The starting design is a 93-residue helical minibinder against a transposon-related protein from Bacilli.

Target sequence: MDYYTADRLYRYTNSSNLSEPILNYVASRINWGDKVSLMILAKEIQSKFNDSYVKENTVKGRPRIYADLCLLCMSLSEAGHGRMLQVNLEDCIYIGDIDV

Starting binder: SVYEELKKIMEKLPKMAMFLGDIIETAKEAGAEDLAKELLEAAKDALKAIQDAKKKGASKEEIDKVQHRKRMDVLKVVNKINDAAHEKELANN

Here is the predicted structure of the unmutated complex.
């Protein structure tokens, strides 16, 4: 049974912009990935889901939902489920603490 | 203006820039000046907290924890600004 589920992630979201189908996708990616780039994840979500907020880009062309993912993953990290690391000025990665 | 103050304080908080992207421009285009003021206050609080920890000789681990908590506070306001921009985009359709 995978550690990350939509129910677990829902408890840590502060945003209505991450619907249950999106949270299921996020959970799957975290369970699969050793390291998850949040910018890449945002772009994957943007390509797979048609929610109007999800399709929006910022003025500089970045997925608006990237900030929602950052807040979710920082909340998971504060709760001890994983770690956030800055990769560069444009991206963070999330590392889940569970190994399979 | 609040937006010029935000630009100045973001230069002092480069590790928060990666979460913020073009949020100042987003707030301007959304006409969300009250939220931009809230963002400025969160950023000022972050800068003060980090500076205070450094003055007290806090370890790198403790400074990182302070930075983590304050980044979350800032990101919560960023989310509000993004929601305001979304609402404005919907209204323009």
């Amino acid at each position: 049974m995978d550690y990350y589920t939509a129910d677990r992630l829902y408890r840590y979201t502060n945003s209505s912009n991450l619907s249950e189908p999106i949270l299921n996708y996020v959970a799957s990616r975290i369970n699969w990935g050793d390291k998850v780039s949040l910018m890449i994840l945002a772009k994957e979500i943007q390509s797979k889901f048609n929610d109007s907020y999800v399709k929006e880009n910022t003025v500089k062309g970045r997925p608006r939902i990237y900030a929602d993912l950052c807040l979710l993953c920082m909340s998971l990290s504060e709760a001890g489920h994983g770690r956030m690391l800055q990769v560069n000025l444009e991206d963070c990665i999330y590392i889940g603490d569970i190994d399979v | 203006s609040v937006y010029e103050e935000l630009k100045k304080i973001m230069e002092k908080l480069p590790k928060m820039a990666m979460f913020l992207g073009d949020i100042i421009e987003t707030a301007k285009e959304a006409g969300a000046e009250d939220l931009a003021k809230e963002l400025l206050e969160a950023a000022k609080d972050a800068l003060k907290a980090i500076q205070d920890a450094k003055k007290k000789g806090a370890s790198k681990e403790e400074i990182d924890k302070v930075q983590h908590r304050k980044r979350m506070d800032v990101l919560k306001v960023v989310n509000k600004i993004n929601d305001a921009a979304h609402e404005k985009e919907l209204a323009n359709n």

All structures and effects on binding described here are computed, and none is measured in a laboratory.

The binder's fourth helix runs along the target, with His68, Met72 and Leu75 on a largely nonpolar patch around target Leu71 and Met74. Further along, binder Asn82 and His86 hydrogen-bond to target Arg64 and Glu56, respectively. The second helix meets the target's Thr58–Lys60 loop, and binder loop residues Met18 and Phe19 add packing.

## Variant 1

His68→Tyr + Asn82→Ile is predicted to destabilize the complex greatly. The model cannot place this binder reliably, so its new contacts are unknown. Isoleucine cannot reproduce asparagine's hydrogen bond to target Arg64, and tyrosine may fit poorly where histidine bonds to the backbone of target Met74.

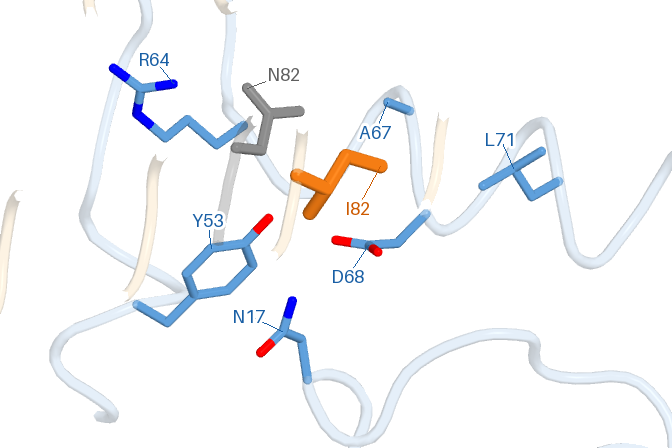
Asn82→Ile, with the old side chain gray, the new one orange, and target residues including Tyr53 and Arg64 blue. These views use one predicted model apiece and draw its polar contacts as dashes; the text follows the consensus of the predictions, so the two can differ.

## Variant 2

Glu29→Gln + Leu90→Phe destabilizes the modelled complex. Before and after, these positions only graze target Val59 and Ser52, respectively, so the contacts do not explain the loss.

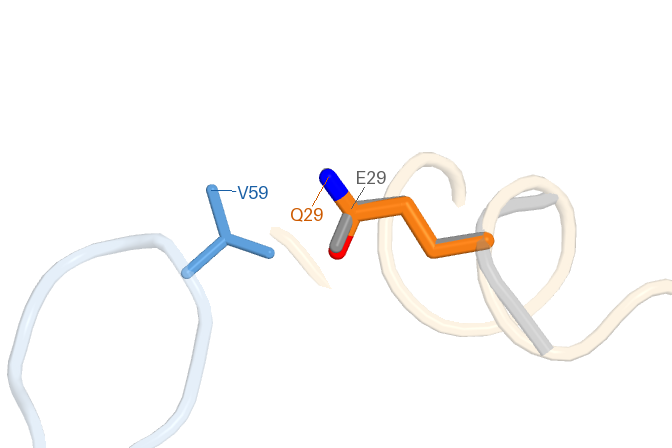
Glu29→Gln beside target Val59.

## Variant 3

Leu75→Lys + Asn79→Ser is predicted to be strongly destabilizing. Leucine packs against target Ala67, Cys70 and Leu71, whereas lysine keeps only Leu71 and hydrogen-bonds to target Ser75. Binder position 79 stays peripheral. The binder shifts, and its Asp22 loses hydrogen bonds to the target loop. A charge probably suits this nonpolar patch poorly.

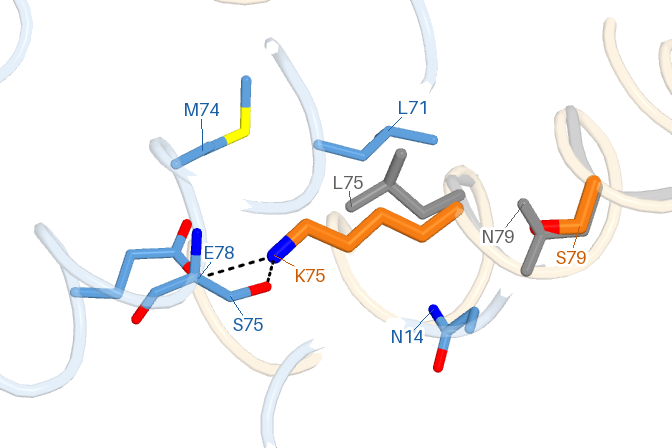
Leu75→Lys + Asn79→Ser near target Asn14, Leu71 and Ser75, with the old binder overlaid on the new pose.

## Variant 4

Arg71→His + Met72→Trp brings a large predicted destabilization. Histidine gives up most of arginine's contact with target Met74, while tryptophan trades target Glu78 for Asn14. Binder Leu75 and Lys76 both lose packing, suggesting that the bulky ring disturbs how the helix sits.

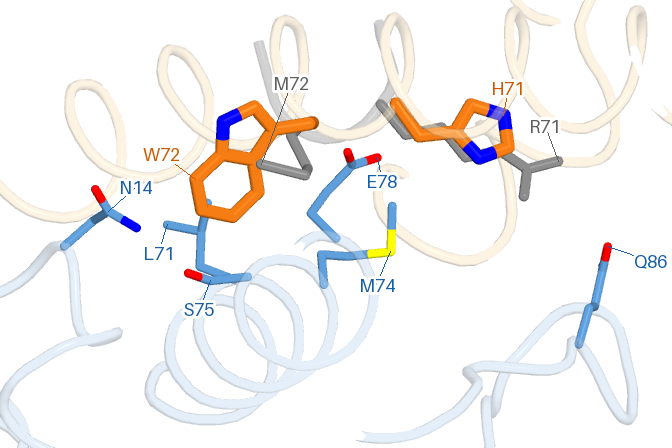
Arg71→His + Met72→Trp near target Asn14, Leu71, Met74 and Glu78.

## Variant 5

Met18→Ile + Asp83→Gln is predicted to stabilize the complex. Isoleucine stays against target Leu89 and exchanges Gln86 and Cys92 for Tyr66. Glutamine loses aspartate's hydrogen bond to target Asn17. The new loop packing or the removal of a charge could be responsible, and both mutations carry forward.

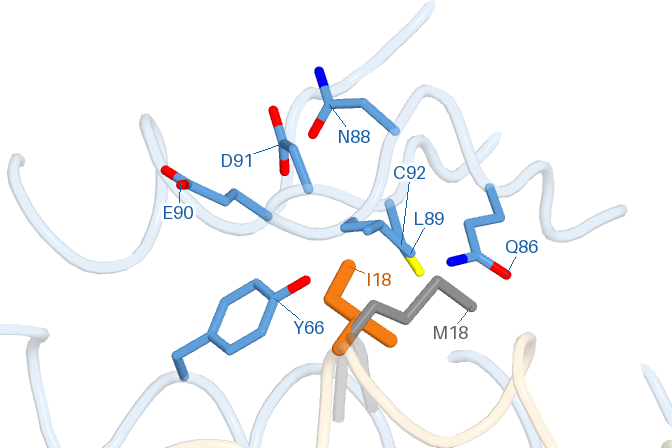
Met18→Ile among target Tyr66, Gln86, Leu89 and Cys92.

## Variant 6

His68→Lys + His86→Glu sharply destabilizes the predicted complex relative to the best design so far, leaving no dependable pose. Binder His86 normally packs against target Ser52 and Tyr53 and bonds to Glu56, which a glutamate would probably repel. Lysine may also forfeit the bond to target Met74.

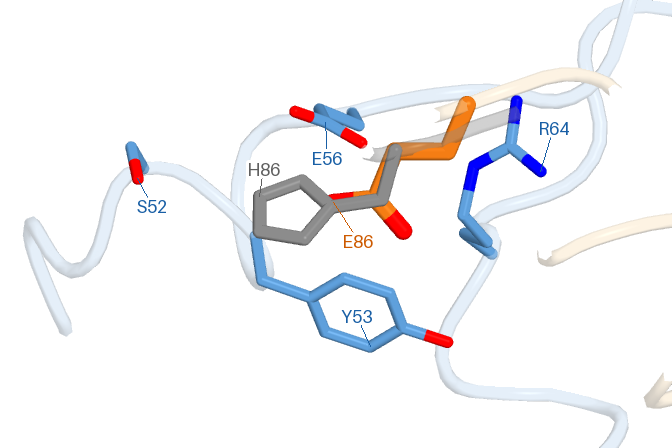
His86→Glu near target Ser52, Tyr53 and Glu56.

## Variant 7

Lys15→Leu + His68→Ser is predicted to destabilize the complex. Leucine gains packing against target Gln86, but serine loses both the packing and the backbone hydrogen bond at target Met74. It is probably too short to replace histidine.

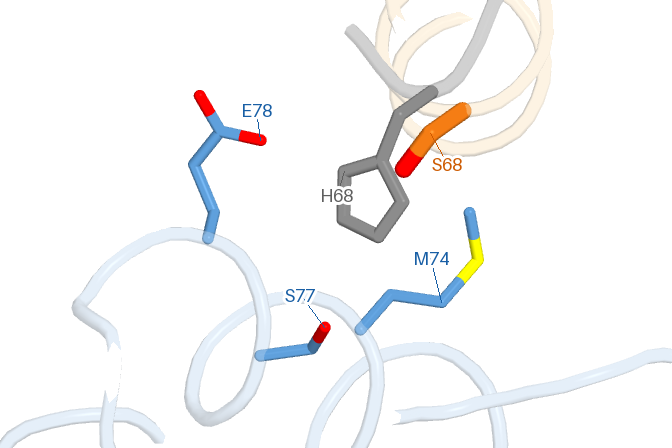
His68→Ser beside target Met74, Ser77 and Glu78.

## Variant 8

Ile18→Met + Thr26→Asp stabilizes the computed complex, and both are kept. Where threonine hardly reaches the target, aspartate packs against target Thr58 and Val59, bonds to the Val59 backbone and forms a salt bridge with Arg64. The restored methionine contacts target Tyr66, Leu89 and Glu90. The charge pairing is a plausible cause, though it is not tested alone.

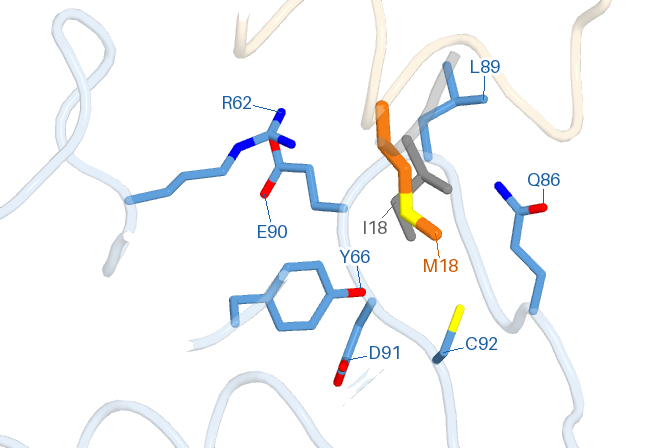
Ile18→Met among target Tyr66, Leu89 and Glu90.

## Variant 9

Glu25→Val + His86→Arg is predicted to destabilize the complex severely, and no reliable arrangement emerges. Arginine could in principle pair with target Glu56, but may lack histidine's compact fit against target Ser52 and Tyr53. Valine also puts the packing against target Val59 at risk.

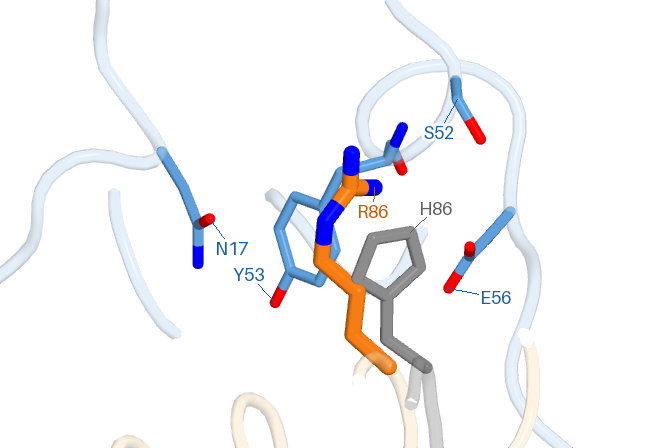
His86→Arg near target Ser52, Tyr53 and Glu56.

## Variant 10

With Pro14→His + Asn82→Ile, the predicted destabilization is large and the binder's placement is uncertain. Proline only brushes target Gln86 and Leu89 but may stiffen the binder loop. This second loss with isoleucine at 82 suggests that asparagine's bond to target Arg64 matters.

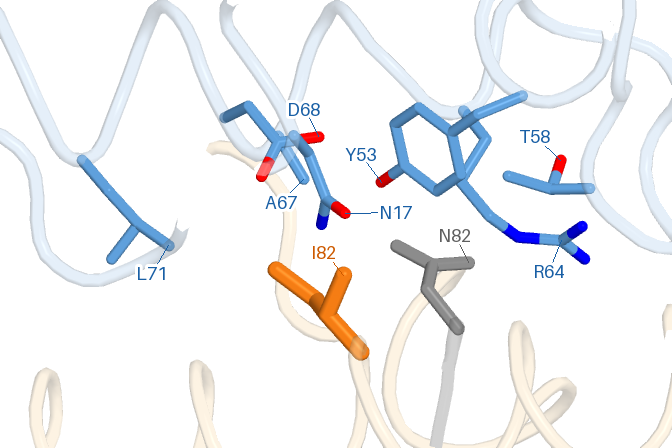
Asn82→Ile near target Tyr53, Thr58 and Arg64.

## Variant 11

Lys15→His + Glu25→Asp leaves predicted stability about the same and is not kept. Histidine gains a hydrogen bond to target Gln86, and aspartate preserves the packing against target Val59. Elsewhere, binder Asn79 bonds to target Asp68 while binder Met72 loses target Leu71, so gains and losses may cancel.

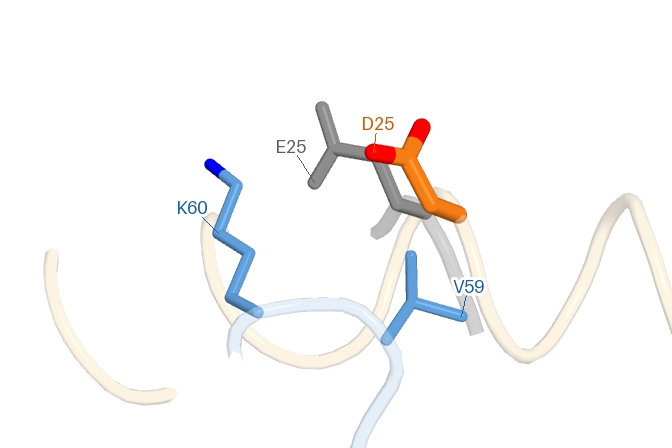
Glu25→Asp beside target Val59 and Lys60.

## Variant 12

Phe19→His + Glu89→Arg is predicted to stabilize the complex, and both join the best design so far. Arginine replaces an acid beside target Glu56, forming a salt bridge to it and a hydrogen bond to the target Asn57 backbone, although it approaches the target's positive Arg64. Binder position 19 trades packing against target Tyr66 and Cys70 for a backbone-to-backbone bond with target Leu89. Binder Asn79 also gains a bond to target Asp68. Better charge matching probably helps, but either mutation could contribute.

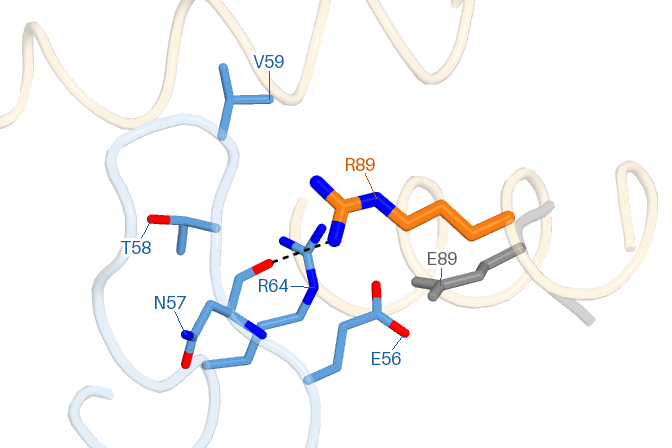
Glu89→Arg near target Glu56, Asn57 and Arg64.

## Variant 13

His68→Gln + Asn79→Ile is predicted to be roughly neutral and is not carried forward. Glutamine retains the bond to the target Met74 backbone and adds one to Ser77, which may be why it is tolerated. Isoleucine exchanges a hydrogen bond to target Asp68 for packing across target Ala67, Asp68 and Leu71.

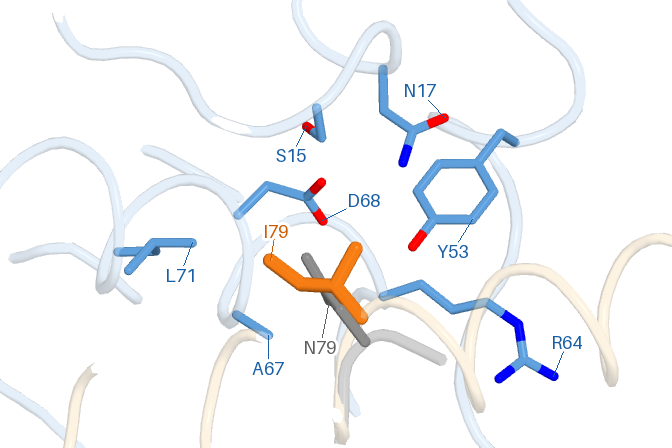
Asn79→Ile beside target Ala67, Asp68 and Leu71.

## Variant 14

Glu29→Leu + His86→Phe greatly destabilizes the modelled complex. Phenylalanine packs against the same target residues as histidine but cannot hydrogen-bond to target Glu56, suggesting that a ring alone is insufficient. Leucine loses the contact that glutamate now makes with target Val59, and binder Asn79 loses its bond to target Asp68.

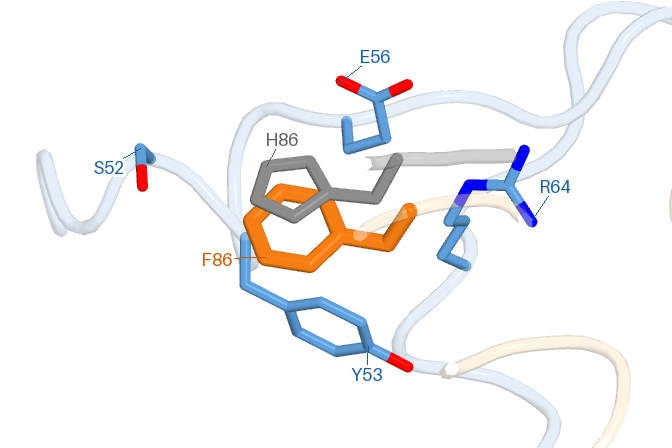
His86→Phe beside target Ser52, Tyr53 and Glu56.

## Variant 15

Met18→Phe + Asn79→Gln makes little difference to predicted stability, and neither is retained. Glutamine keeps the bond to target Asp68 and adds one to Asn14, while phenylalanine loses most of methionine's contact with target Tyr66. The two effects may offset each other.

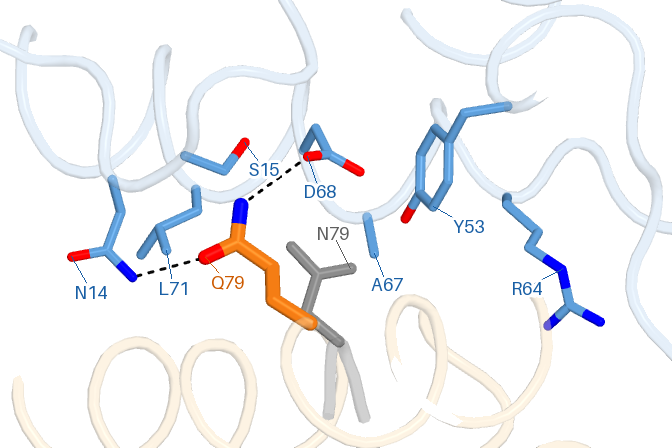
Asn79→Gln near target Asn14, Asp68 and Leu71.

## Variant 16

His68→Lys + Leu75→Trp is predicted to destabilize the complex heavily. Lysine loses histidine's hold on target Met74, and tryptophan leaves target Leu71 for Ala67, Cys70 and Met74. Binder Asp26 also loses its contacts with target Val59, so the larger side chain may unsettle distant parts of the interface.

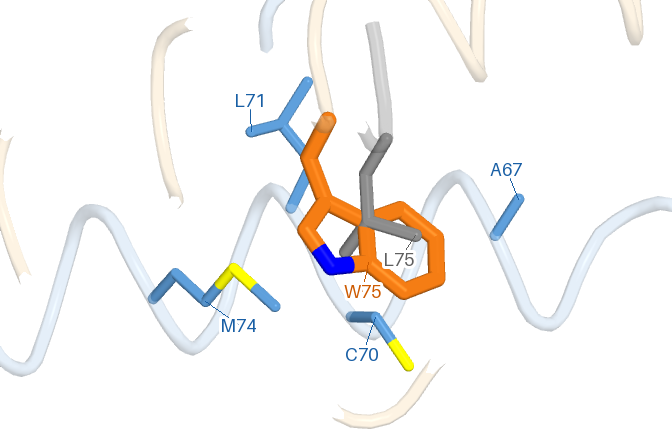
Leu75→Trp among target Ala67, Cys70, Leu71 and Met74.

## Variant 17

Asp22→Gln + His86→Ile gives a steep predicted destabilization, with no trustworthy pose. Neutral glutamine cannot keep aspartate's salt bridge to target Arg62, and isoleucine has no polar group for target Glu56. Either loss could account for the result.

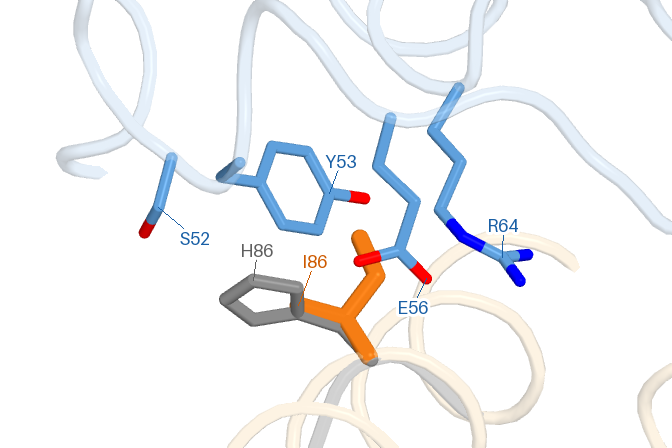
His86→Ile near target Ser52, Tyr53 and Glu56, with the variant overlaid on the earlier design's pose.

## Final design

The best design overall is variant 12, whose complex is predicted to be far more stable than the starting one. It carries Phe19→His + Thr26→Asp + Asp83→Gln + Glu89→Arg, with Met18 restored.

Final binder: SVYEELKKIMEKLPKMAMHLGDIIEDAKEAGAEDLAKELLEAAKDALKAIQDAKKKGASKEEIDKVQHRKRMDVLKVVNKINQAAHEKRLANN

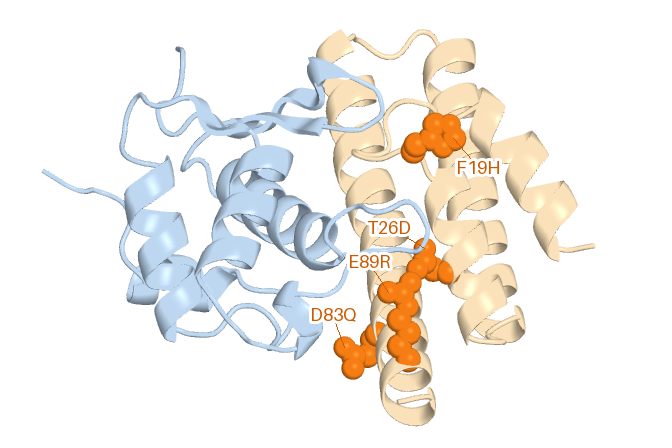
The final complex, with the target pale blue, the binder pale orange and side chains that differ from the start as orange spheres.

## What the target wants

Because the mutations come in pairs, preferences at single positions are inferences. The predictions favor complementary charges: binder aspartates at 22 and 26 facing target Arg62 and Arg64, and arginine at 89 facing target Glu56.

Along the fourth helix, they favor His86, which both packs and bonds to target Glu56, and Asn82, which bonds to target Arg64. Position 68 suits a hydrogen-bond donor that reaches the target Met74 backbone, either histidine or glutamine. Medium-sized nonpolar side chains, Met72 and Leu75, suit target Met74 and Leu71.

Binder position 79 appears more tolerant, accepting isoleucine or glutamine. The binder loop from 14 to 19 works largely through backbone hydrogen bonds, with Met18 resting against target Tyr66.

The predictions disfavor variants that replace His86, or that carry isoleucine at 82, serine, lysine or tyrosine at 68, lysine at 75, or tryptophan at 72 or 75.